# Side-chain changes in a minibinder against a hemerythrin-like protein

The binder covers a mostly helical surface on a bacterial hemerythrin-like domain-containing protein. Hydrophobic patches lie among charged and polar side chains there, with a glycine-rich loop at one edge.

Target sequence: MKATQQLRDEHEGIKIMLSVMDRIAEKITNGESPDSDHLDRIIEFIRVFADKCHHSKEEDVLFPALQAHGMPKEGGPIGVMLSEHQQGRLFVKALGVAINDFRNGNKEAASAIALNALSYTFLLRNHIEKENNVLFKMADEILNENEQELIAEEFEKIEVERIGLGKHEEFHALLKSLKSIYLNK

Starting binder, 63 residues in three helices: LSEKFKDLLRQAIRIHKRLARALIKEARAMGPDPEVLDAFAKIYDADGDDDAVDFDFDEELFQ

Predicted starting complex, target first:
């Protein structure tokens, strides 16, 4: 399987979580109190699966490989993607602060949870679309089959170091559970 | 959708458009590849006015 296809497959799991976060934000605006335990598990998924694993595969392996083929780090698509990763980290940090405030009794922090969740989900959906529909298509034209295989091998090292096999199954079960709770009308 | 949720979504969209516009403007100033950056700008109308949010969008786009 192409390294870029692995990243596309991971985007499908991330998009499920983004939809969960949107629904939580909607429920908050309707006056429902968010479940802080669900929020804790969501933010762990984002920090570990979406950032430490998925974005690190891009930042540490894929983007450098594209740069080796002459795609500039600055002034092109890579620079935009890297900046959006950093902005996403800022929304996740603000979201984490708001969740902690809410758990500690500041019920008005729920509005900050909703805003930062929607800000993150909107950023990430547009980010994923740029990767899937522009950058990864360019990557598939630039990278040959052997390079795709070597990049995929490096992705496996990142998976082992940053997620671990038991955690990956835990995140899959989490997605299934939260989808059932929040996304089934 | 409730009016409270629509207002929150407008705020998130405005934040995104300002960020995307700033990033694309900076990248255009530094880089030689305008065609790719133009493709990026077209994804969700990043070059549009902050206040030009149209809620006639297919709500499916926010899922």
């Amino acid at each position: 399987m192409k390294a870029t296809q692995q990243l596309r497959d991971e985007h499908e799991g991330i998009k499920i979580m983004l939809s969960v976060m949107d629904r939580i934000a909607e429920k908050i605006t309707n006056g429902e109190s968010p479940d802080s335990d669900h929020l804790d598990r969501i933010i762990e998924f984002i920090r570990v699966f979406a950032d430490k694993c998925h974005h690190s595969k891009e930042e540490d392996v894929l983007f450098p490989a594209l740069q080796a083929h002459g795609m500039p780090k600055e002034g092109g698509p890579i620079g935009v993607m890297l900046s959006e990763h950093q902005q996403g980290r800022l929304f996740v940090k603000a979201l984490g602060v708001a969740i902690n405030d809410f758990r500690n009794g500041n019920k008005e922090a729920a509005s900050a949870i909703a805003l930062n969740a929607l800000s993150y989900t909107f950023l990430l959906r547009n980010h994923i679309e740029k990767e899937n529909n522009v950058l990864f298509k360019m990557a598939d034209e630039i990278l040959n089959e052997n390079e795709q295989e070597l990049i995929a091998e490096e992705f496996e090292k990142i998976e082992v170091e940053r997620i671990g096999l038991g955690k990956h199954e835990e995140f899959h079960a989490l997605l299934k559970s939260l989808k059932s709770i929040y996304l089934n009308k | 959708l409730s009016e409270k949720f629509k207002d929150l979504l407008r705020q998130a969209i405005r934040i995104h458009k300002r960020l995307a516009r700033a990033l694309i403007k900076e990248a255009r100033a530094m880089g030689p590849d305008p065609e790719v950056l133009d493709a990026f700008a077209k994804i969700y109308d990043a070059d549009g006015d902050d206040d030009a949010v149209d809620f006639d969008f297919d709500e499916e786009l926010f899922q």

In the starting design, binder helix 1 runs from the target's Glu26 and Thr29, across Leu118 and Phe122, to the loop at Gly75. Helix 2 covers the target's Pro77, Val80, Lys130 and Val134, and the end of helix 3 reaches its Arg125.

Every judgment of binding here comes from evaluating the interface of a predicted structure, so neither structures nor outcomes are measured. Each round alters the best design so far, called the reference, and is compared with it. All changes are in the binder.

## Round 1: Gln11Met and His16Arg

With Gln11Met and His16Arg, the design is predicted to bind worse. In the reference, Gln11 lies against the target's Leu115, and His16 against its Phe122, Leu123 and Asn126. The variant cannot be placed reliably on the target, so its contacts offer no explanation.

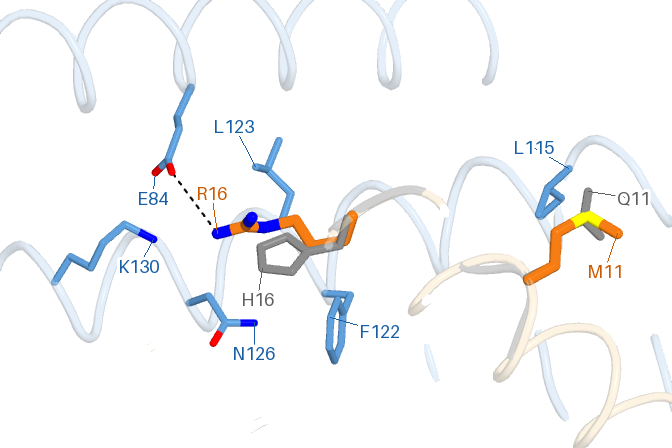
Gln11Met and His16Arg near the target's Leu115, Phe122 and Asn126, with old side chains gray, new ones orange and target residues blue. These views use one predicted model apiece and draw its polar contacts as dashes; the description keeps to bonds found in a majority of the models.

## Round 2: Ile13Lys and Tyr44Asp

Computed binding goes up sharply with Ile13Lys and Tyr44Asp, and both enter the reference. Lys13 keeps the isoleucine's contact with target Phe122. On helix 2, Asp44 gives up the tyrosine's contacts with target Phe122 and Asn126 and forms a salt bridge with target Lys130, despite the like charge of Glu84 nearby. The binder's Leu9 and Ala12 now reach Phe122, and its His16 hydrogen-bonds to Asn126. Both charge pairing and a better-seated helix 1 may contribute, but neither change is tested alone.

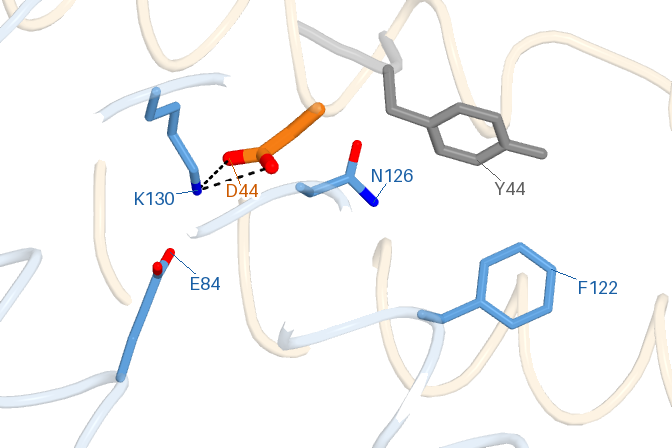
Tyr44Asp among the target's Glu84, Phe122, Asn126 and Lys130.

## Round 3: Phe40Trp

Phe40Trp scores far below the reference. Either ring sits among the target's Pro77, Val80, Met81, Lys130 and Val134, but with tryptophan the binder's Leu37, Ala39 and Asp44 lose contacts. The larger ring probably displaces helix 2.

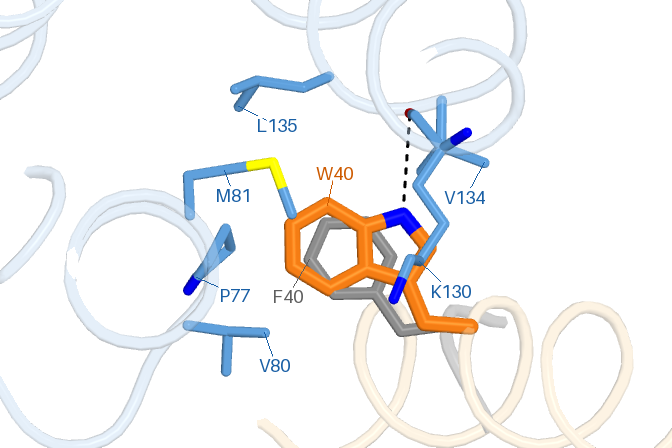
Phe40Trp with the target's Pro77, Val80, Met81, Lys130 and Val134.

## Round 4: Leu1Phe

Leu1Phe is predicted to be harmless, with no real gain, and is not kept. The ring rests against target Glu26, which leucine only grazes, but extra contact at this end of the chain seems to matter little.

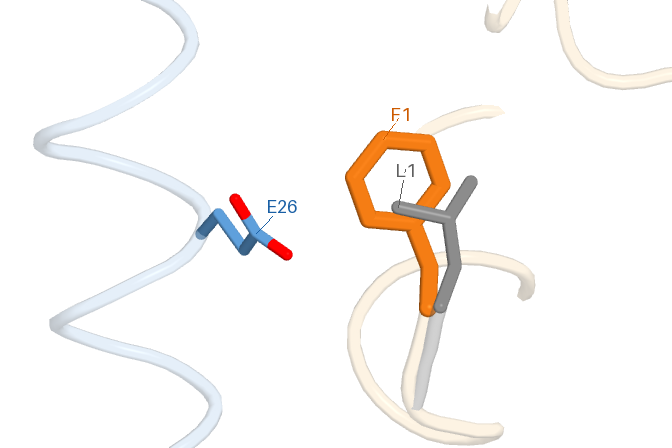
Leu1Phe beside the target's Glu26.

## Round 5: Pro32Gly

The modelled interface improves greatly with Pro32Gly, which is carried forward. In the loop between helices 1 and 2, both residues only brush target Gly75. The binder's Met30 gains contact with Gly75, while its Leu37 and Ala39 lose contacts. These shifts hardly explain so large an effect; glycine may allow a loop conformation that proline's ring forbids.

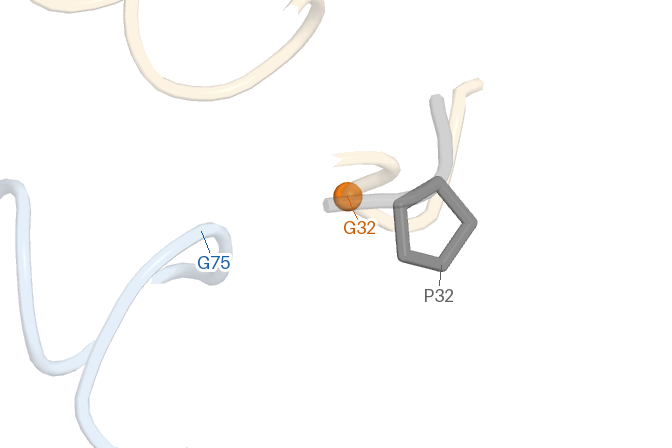
Pro32Gly next to the target's Gly75.

## Round 6: Ala39Ile and Asp44Pro

Together, Ala39Ile and Asp44Pro send computed binding far down. Ile39 makes fuller contact with target Val134, but Pro44 loses the salt bridge to target Lys130. Proline also lacks the backbone NH needed for helical hydrogen bonding, so it may distort helix 2.

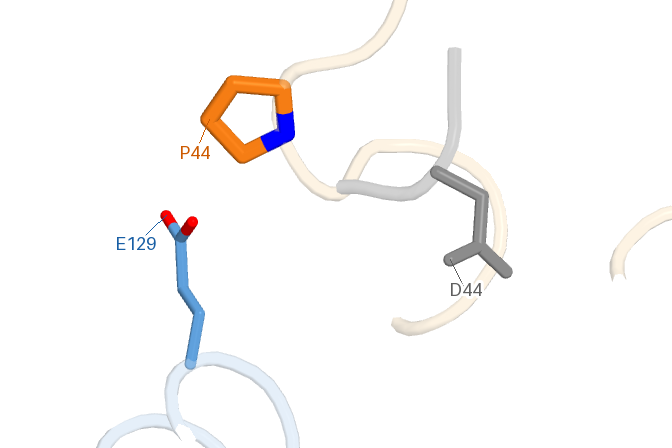
Asp44Pro near the target's Glu129, with the old binder laid onto the new pose.

## Round 7: Ala12Ile and Leu37Phe

The pair Ala12Ile and Leu37Phe is predicted to be harmful. Ile12 adds target Leu115 to its contacts with Leu118 and Phe122, and Phe37 settles against the target's Gly75 and Gly76. However, the binder's Leu8, Leu9 and Gln11 all lose contacts, suggesting that a branched side chain at position 12 props helix 1 away.

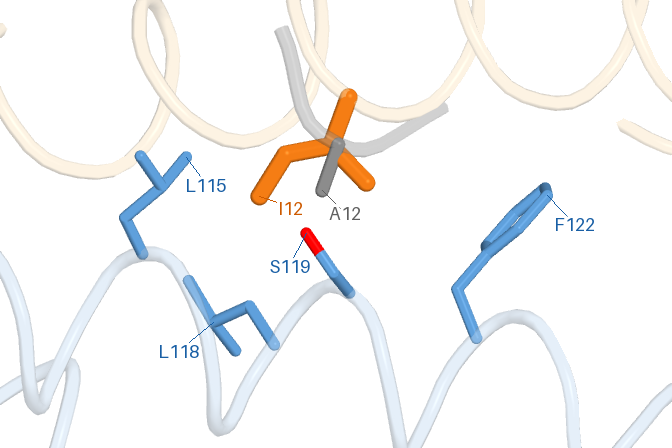
Ala12Ile facing the target's Leu115, Leu118, Ser119 and Phe122.

## Round 8: Ala27Leu and Asp47Pro

Under Ala27Leu and Asp47Pro, the modelled interface deteriorates badly. Ala27 sits against target Gly75, whereas leucine only skims that region. Pro47, in a binder loop, loses the aspartate's faint contacts with target Phe122 and Asn126. The binder's Asp33 gains a backbone hydrogen bond to Gly75, but its Met30 and Asp44 lose packing. Either leucine's bulk or proline's rigidity could be responsible.

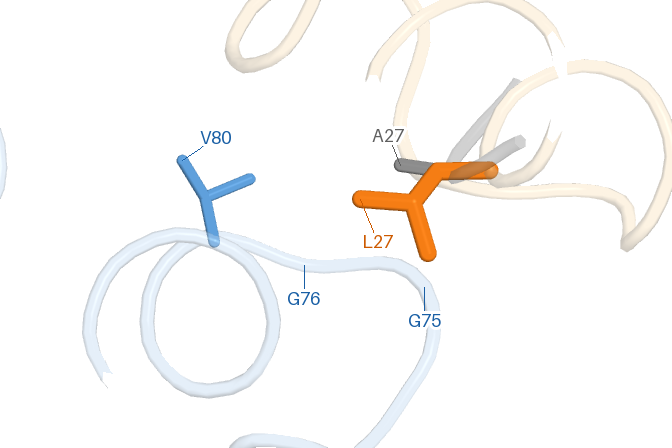
Ala27Leu by the target's Gly75, Gly76 and Val80.

## Round 9: Ala27Thr and Asp58Tyr

Ala27Thr with Asp58Tyr scores above the reference, and this variant replaces it. Threonine, more compact than leucine, fits against the target's Gly75, Gly76 and Val80. On helix 3, Tyr58 meets target Asp22, where the like-charged aspartate has no lasting contact. The binder's Ile15, Phe57 and Phe62 also gain contacts. The benefit could come from either site or both.

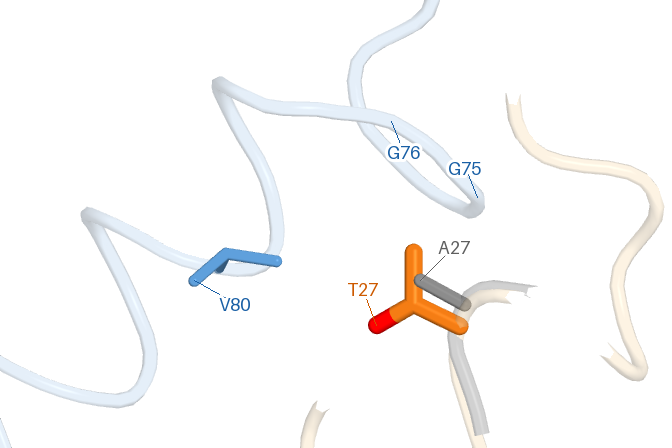
Ala27Thr by the target's Gly75, Gly76 and Val80.

## Round 10: Phe5Val and Asp44Glu

Computed binding goes down with Phe5Val and Asp44Glu. Valine still touches the target's Glu26 and Thr29 but, unlike the ring, misses Ala25 and Leu118. Glu44 preserves the salt bridge to target Lys130 while its packing shifts to Asn126. Lost hydrophobic coverage at position 5 is a plausible cause, though the longer acid may share in it.

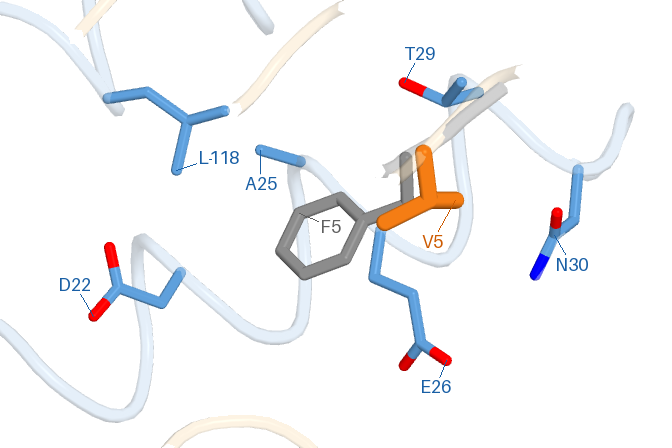
Phe5Val with the target's Ala25, Glu26, Thr29 and Leu118.

## Round 11: Leu9Met and Leu19Pro

The variant carrying Leu9Met and Leu19Pro is predicted to bind worse. Met9 holds target Leu118 but loses Phe122. Leu19 lies against the target's Gln87 and Phe91, whereas proline scarcely reaches Gln87 and may bend helix 1. The backbone hydrogen bond that the reference now has between binder Gly32 and target Gly75 also disappears.

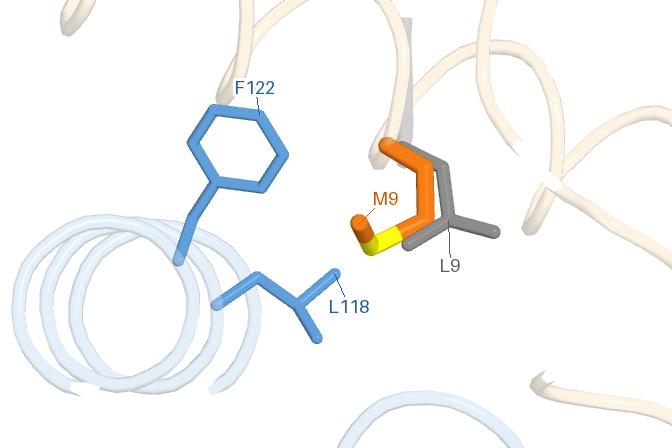
Leu9Met beside the target's Leu118 and Phe122.

## Round 12: Gln63Arg

Gln63Arg scores about level with the reference and is not adopted. Glutamine makes only glancing contact with the target's Leu183, Asn184 and Lys185, and arginine only with Lys185. This loose meeting of chain ends appears to contribute little.

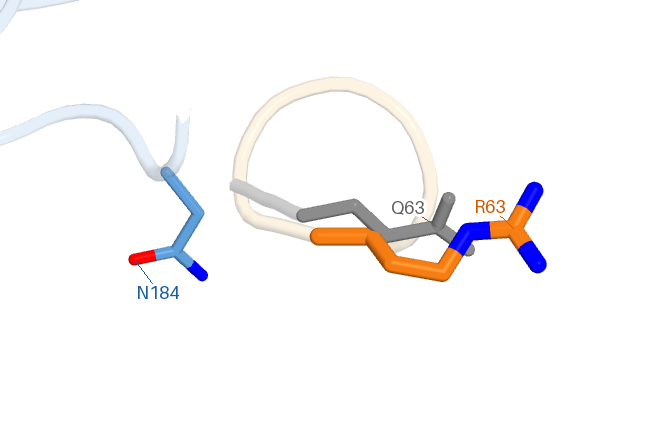
Gln63Arg near the target's Asn184.

## Round 13: Leu9Val and Phe40Ser

Combining Leu9Val and Phe40Ser is predicted to be very harmful. Val9 retains contact with target Leu118 and Phe122. Ser40 abandons the target's Pro77, Val80, Met81 and Val134 and hardly reaches Lys130. Vacating that largely hydrophobic pocket is the likelier cause, although the changes are not separated.

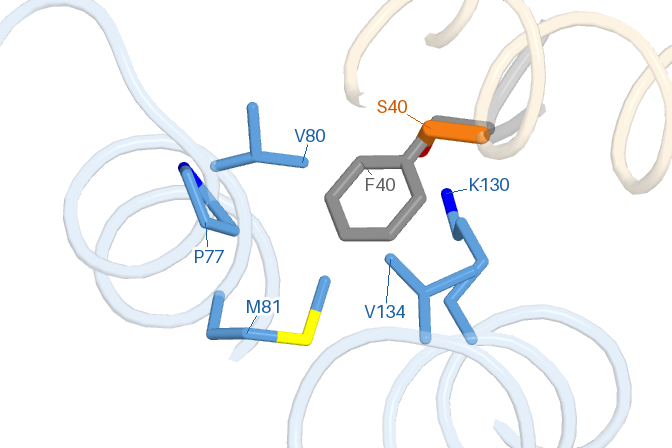
Phe40Ser with the target's Pro77, Val80, Met81, Lys130 and Val134.

## Round 14: Leu9Phe

Leu9Phe scores below the reference. Leucine spans the target's Leu118 and Phe122, while the ring engages only Phe122. The binder's Phe5 and Leu19 also lose contacts, and gains elsewhere, including a hydrogen bond from Tyr58 to target Asp22, do not compensate. The ring's shape seems to suit this patch less well.

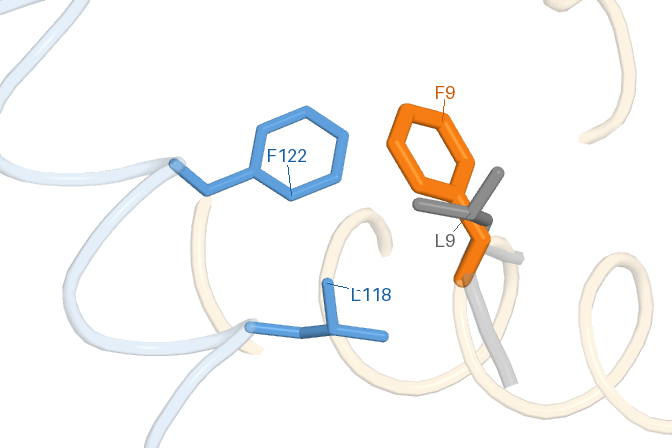
Leu9Phe beside the target's Leu118 and Phe122.

## Round 15: Leu9Met

With Leu9Met alone, the modelled interface deteriorates. Methionine touches target Leu118 and Phe122 as leucine does, yet the binder's Leu8, Ala12 and Leu19 lose the target's Thr29, Phe122 and Phe91, respectively. Leucine's shape may help seat the whole helix, and the loss in round 11 need not stem solely from proline.

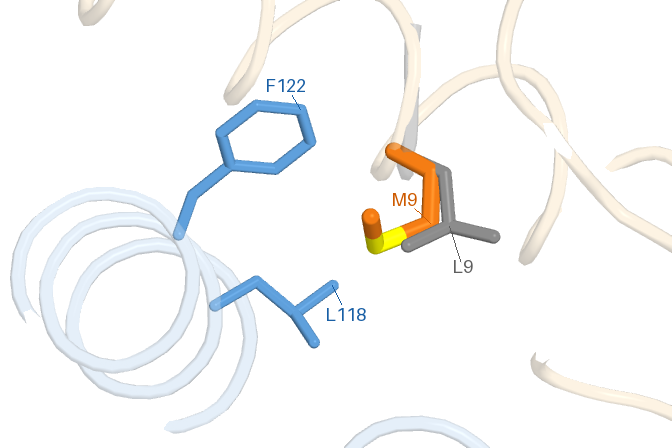
Leu9Met with the target's Leu118 and Phe122.

## Round 16: Leu61Met and Phe62Tyr

Leu61Met and Phe62Tyr bring computed binding down. On helix 3, Met61 reaches target Asp22 as well as Ser19. Tyr62 hydrogen-bonds to target Arg23 but gives up the phenylalanine's contacts with Asp22 and Glu26. An exposed hydrogen bond competes with water and may not repay the lost packing.

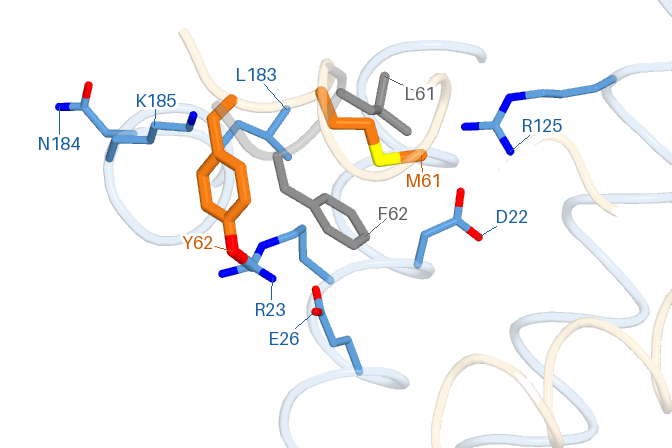
Leu61Met and Phe62Tyr near the target's Asp22, Arg23 and Glu26.

## Round 17: Ile43Met

Ile43Met leaves computed binding essentially unchanged, so isoleucine stays. Methionine keeps target Lys130 and trades Asn126 and Glu129 for Val134, apparently an even exchange for helix 2.

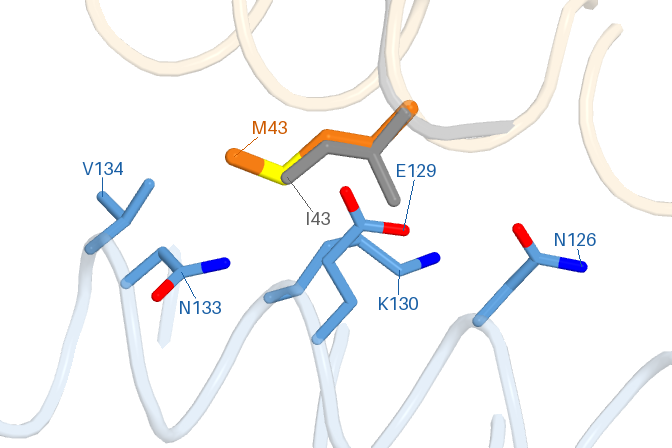
Ile43Met among the target's Asn126, Glu129, Lys130 and Val134.

## Round 18: Val36Asp and Ile43Tyr

With Val36Asp and Ile43Tyr, the design is predicted to bind worse. Asp36 keeps target Pro77 but loses Met138, placing a charge on a nonpolar patch. Tyr43 retains target Glu129 and Lys130 and swaps Asn126 for Asn133. The cost of stripping water from aspartate may explain the drop, though tyrosine's bulk could contribute.

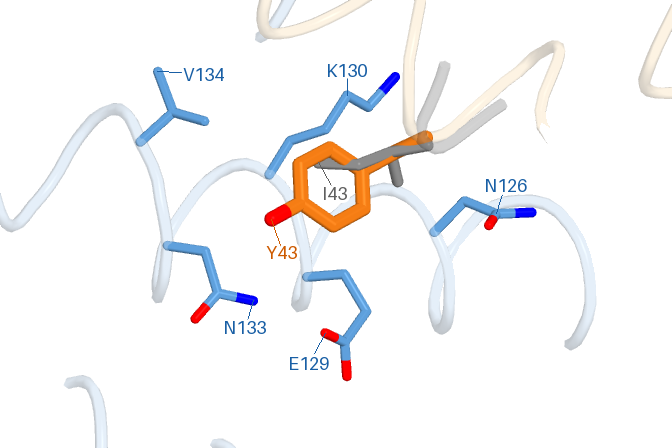
Ile43Tyr among the target's Asn126, Glu129, Lys130 and Asn133.

## The top-ranked design: Ile13Lys, Ala27Thr, Pro32Gly, Tyr44Asp and Asp58Tyr

The reference set in round 9 ranks highest in the series. It is predicted to bind far better than the start, and its interface is modelled with confidence.

Final sequence: LSEKFKDLLRQAKRIHKRLARALIKETRAMGGDPEVLDAFAKIDDADGDDDAVDFDFYEELFQ

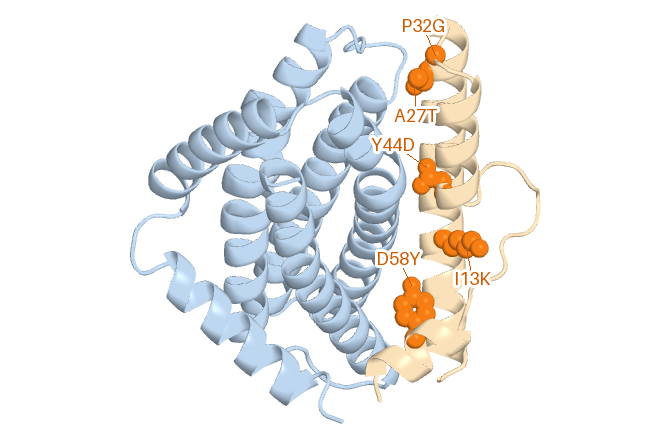
The whole final complex, with the target pale blue, the binder pale orange and side chains that differ from the start as orange spheres.

## What this target wants from a binder

The predictions favor closely fitted hydrophobic side chains at two sites. On helix 1, Phe5, Leu8, Leu9 and a small Ala12 cover the target around Leu118, with leucine preferred to methionine or phenylalanine at position 9. On helix 2, Phe40 fills the pocket lined by the target's Pro77, Val80, Met81 and Val134, flanked by nonpolar Val36 and by isoleucine or methionine at position 43.

Around these sites, the favored design pairs Asp44 with target Lys130 and hydrogen-bonds His16 to target Asn126. It meets the target's Gly75 loop with compact Thr27 and flexible Gly32, and lays Tyr58 and Phe62 against target Asp22. Of the retained changes, only Pro32Gly is predicted to be helpful in isolation; the others are tested in pairs.

The predictions argue against tryptophan at position 40. Paired changes also caution against serine there, proline within the contact helices, a small residue at position 5, bulk at 12 or 27, and charge at 36. The changes tried at the chain ends make little difference, and a side chain that adds contacts of its own is a poor trade when its neighbours lose theirs.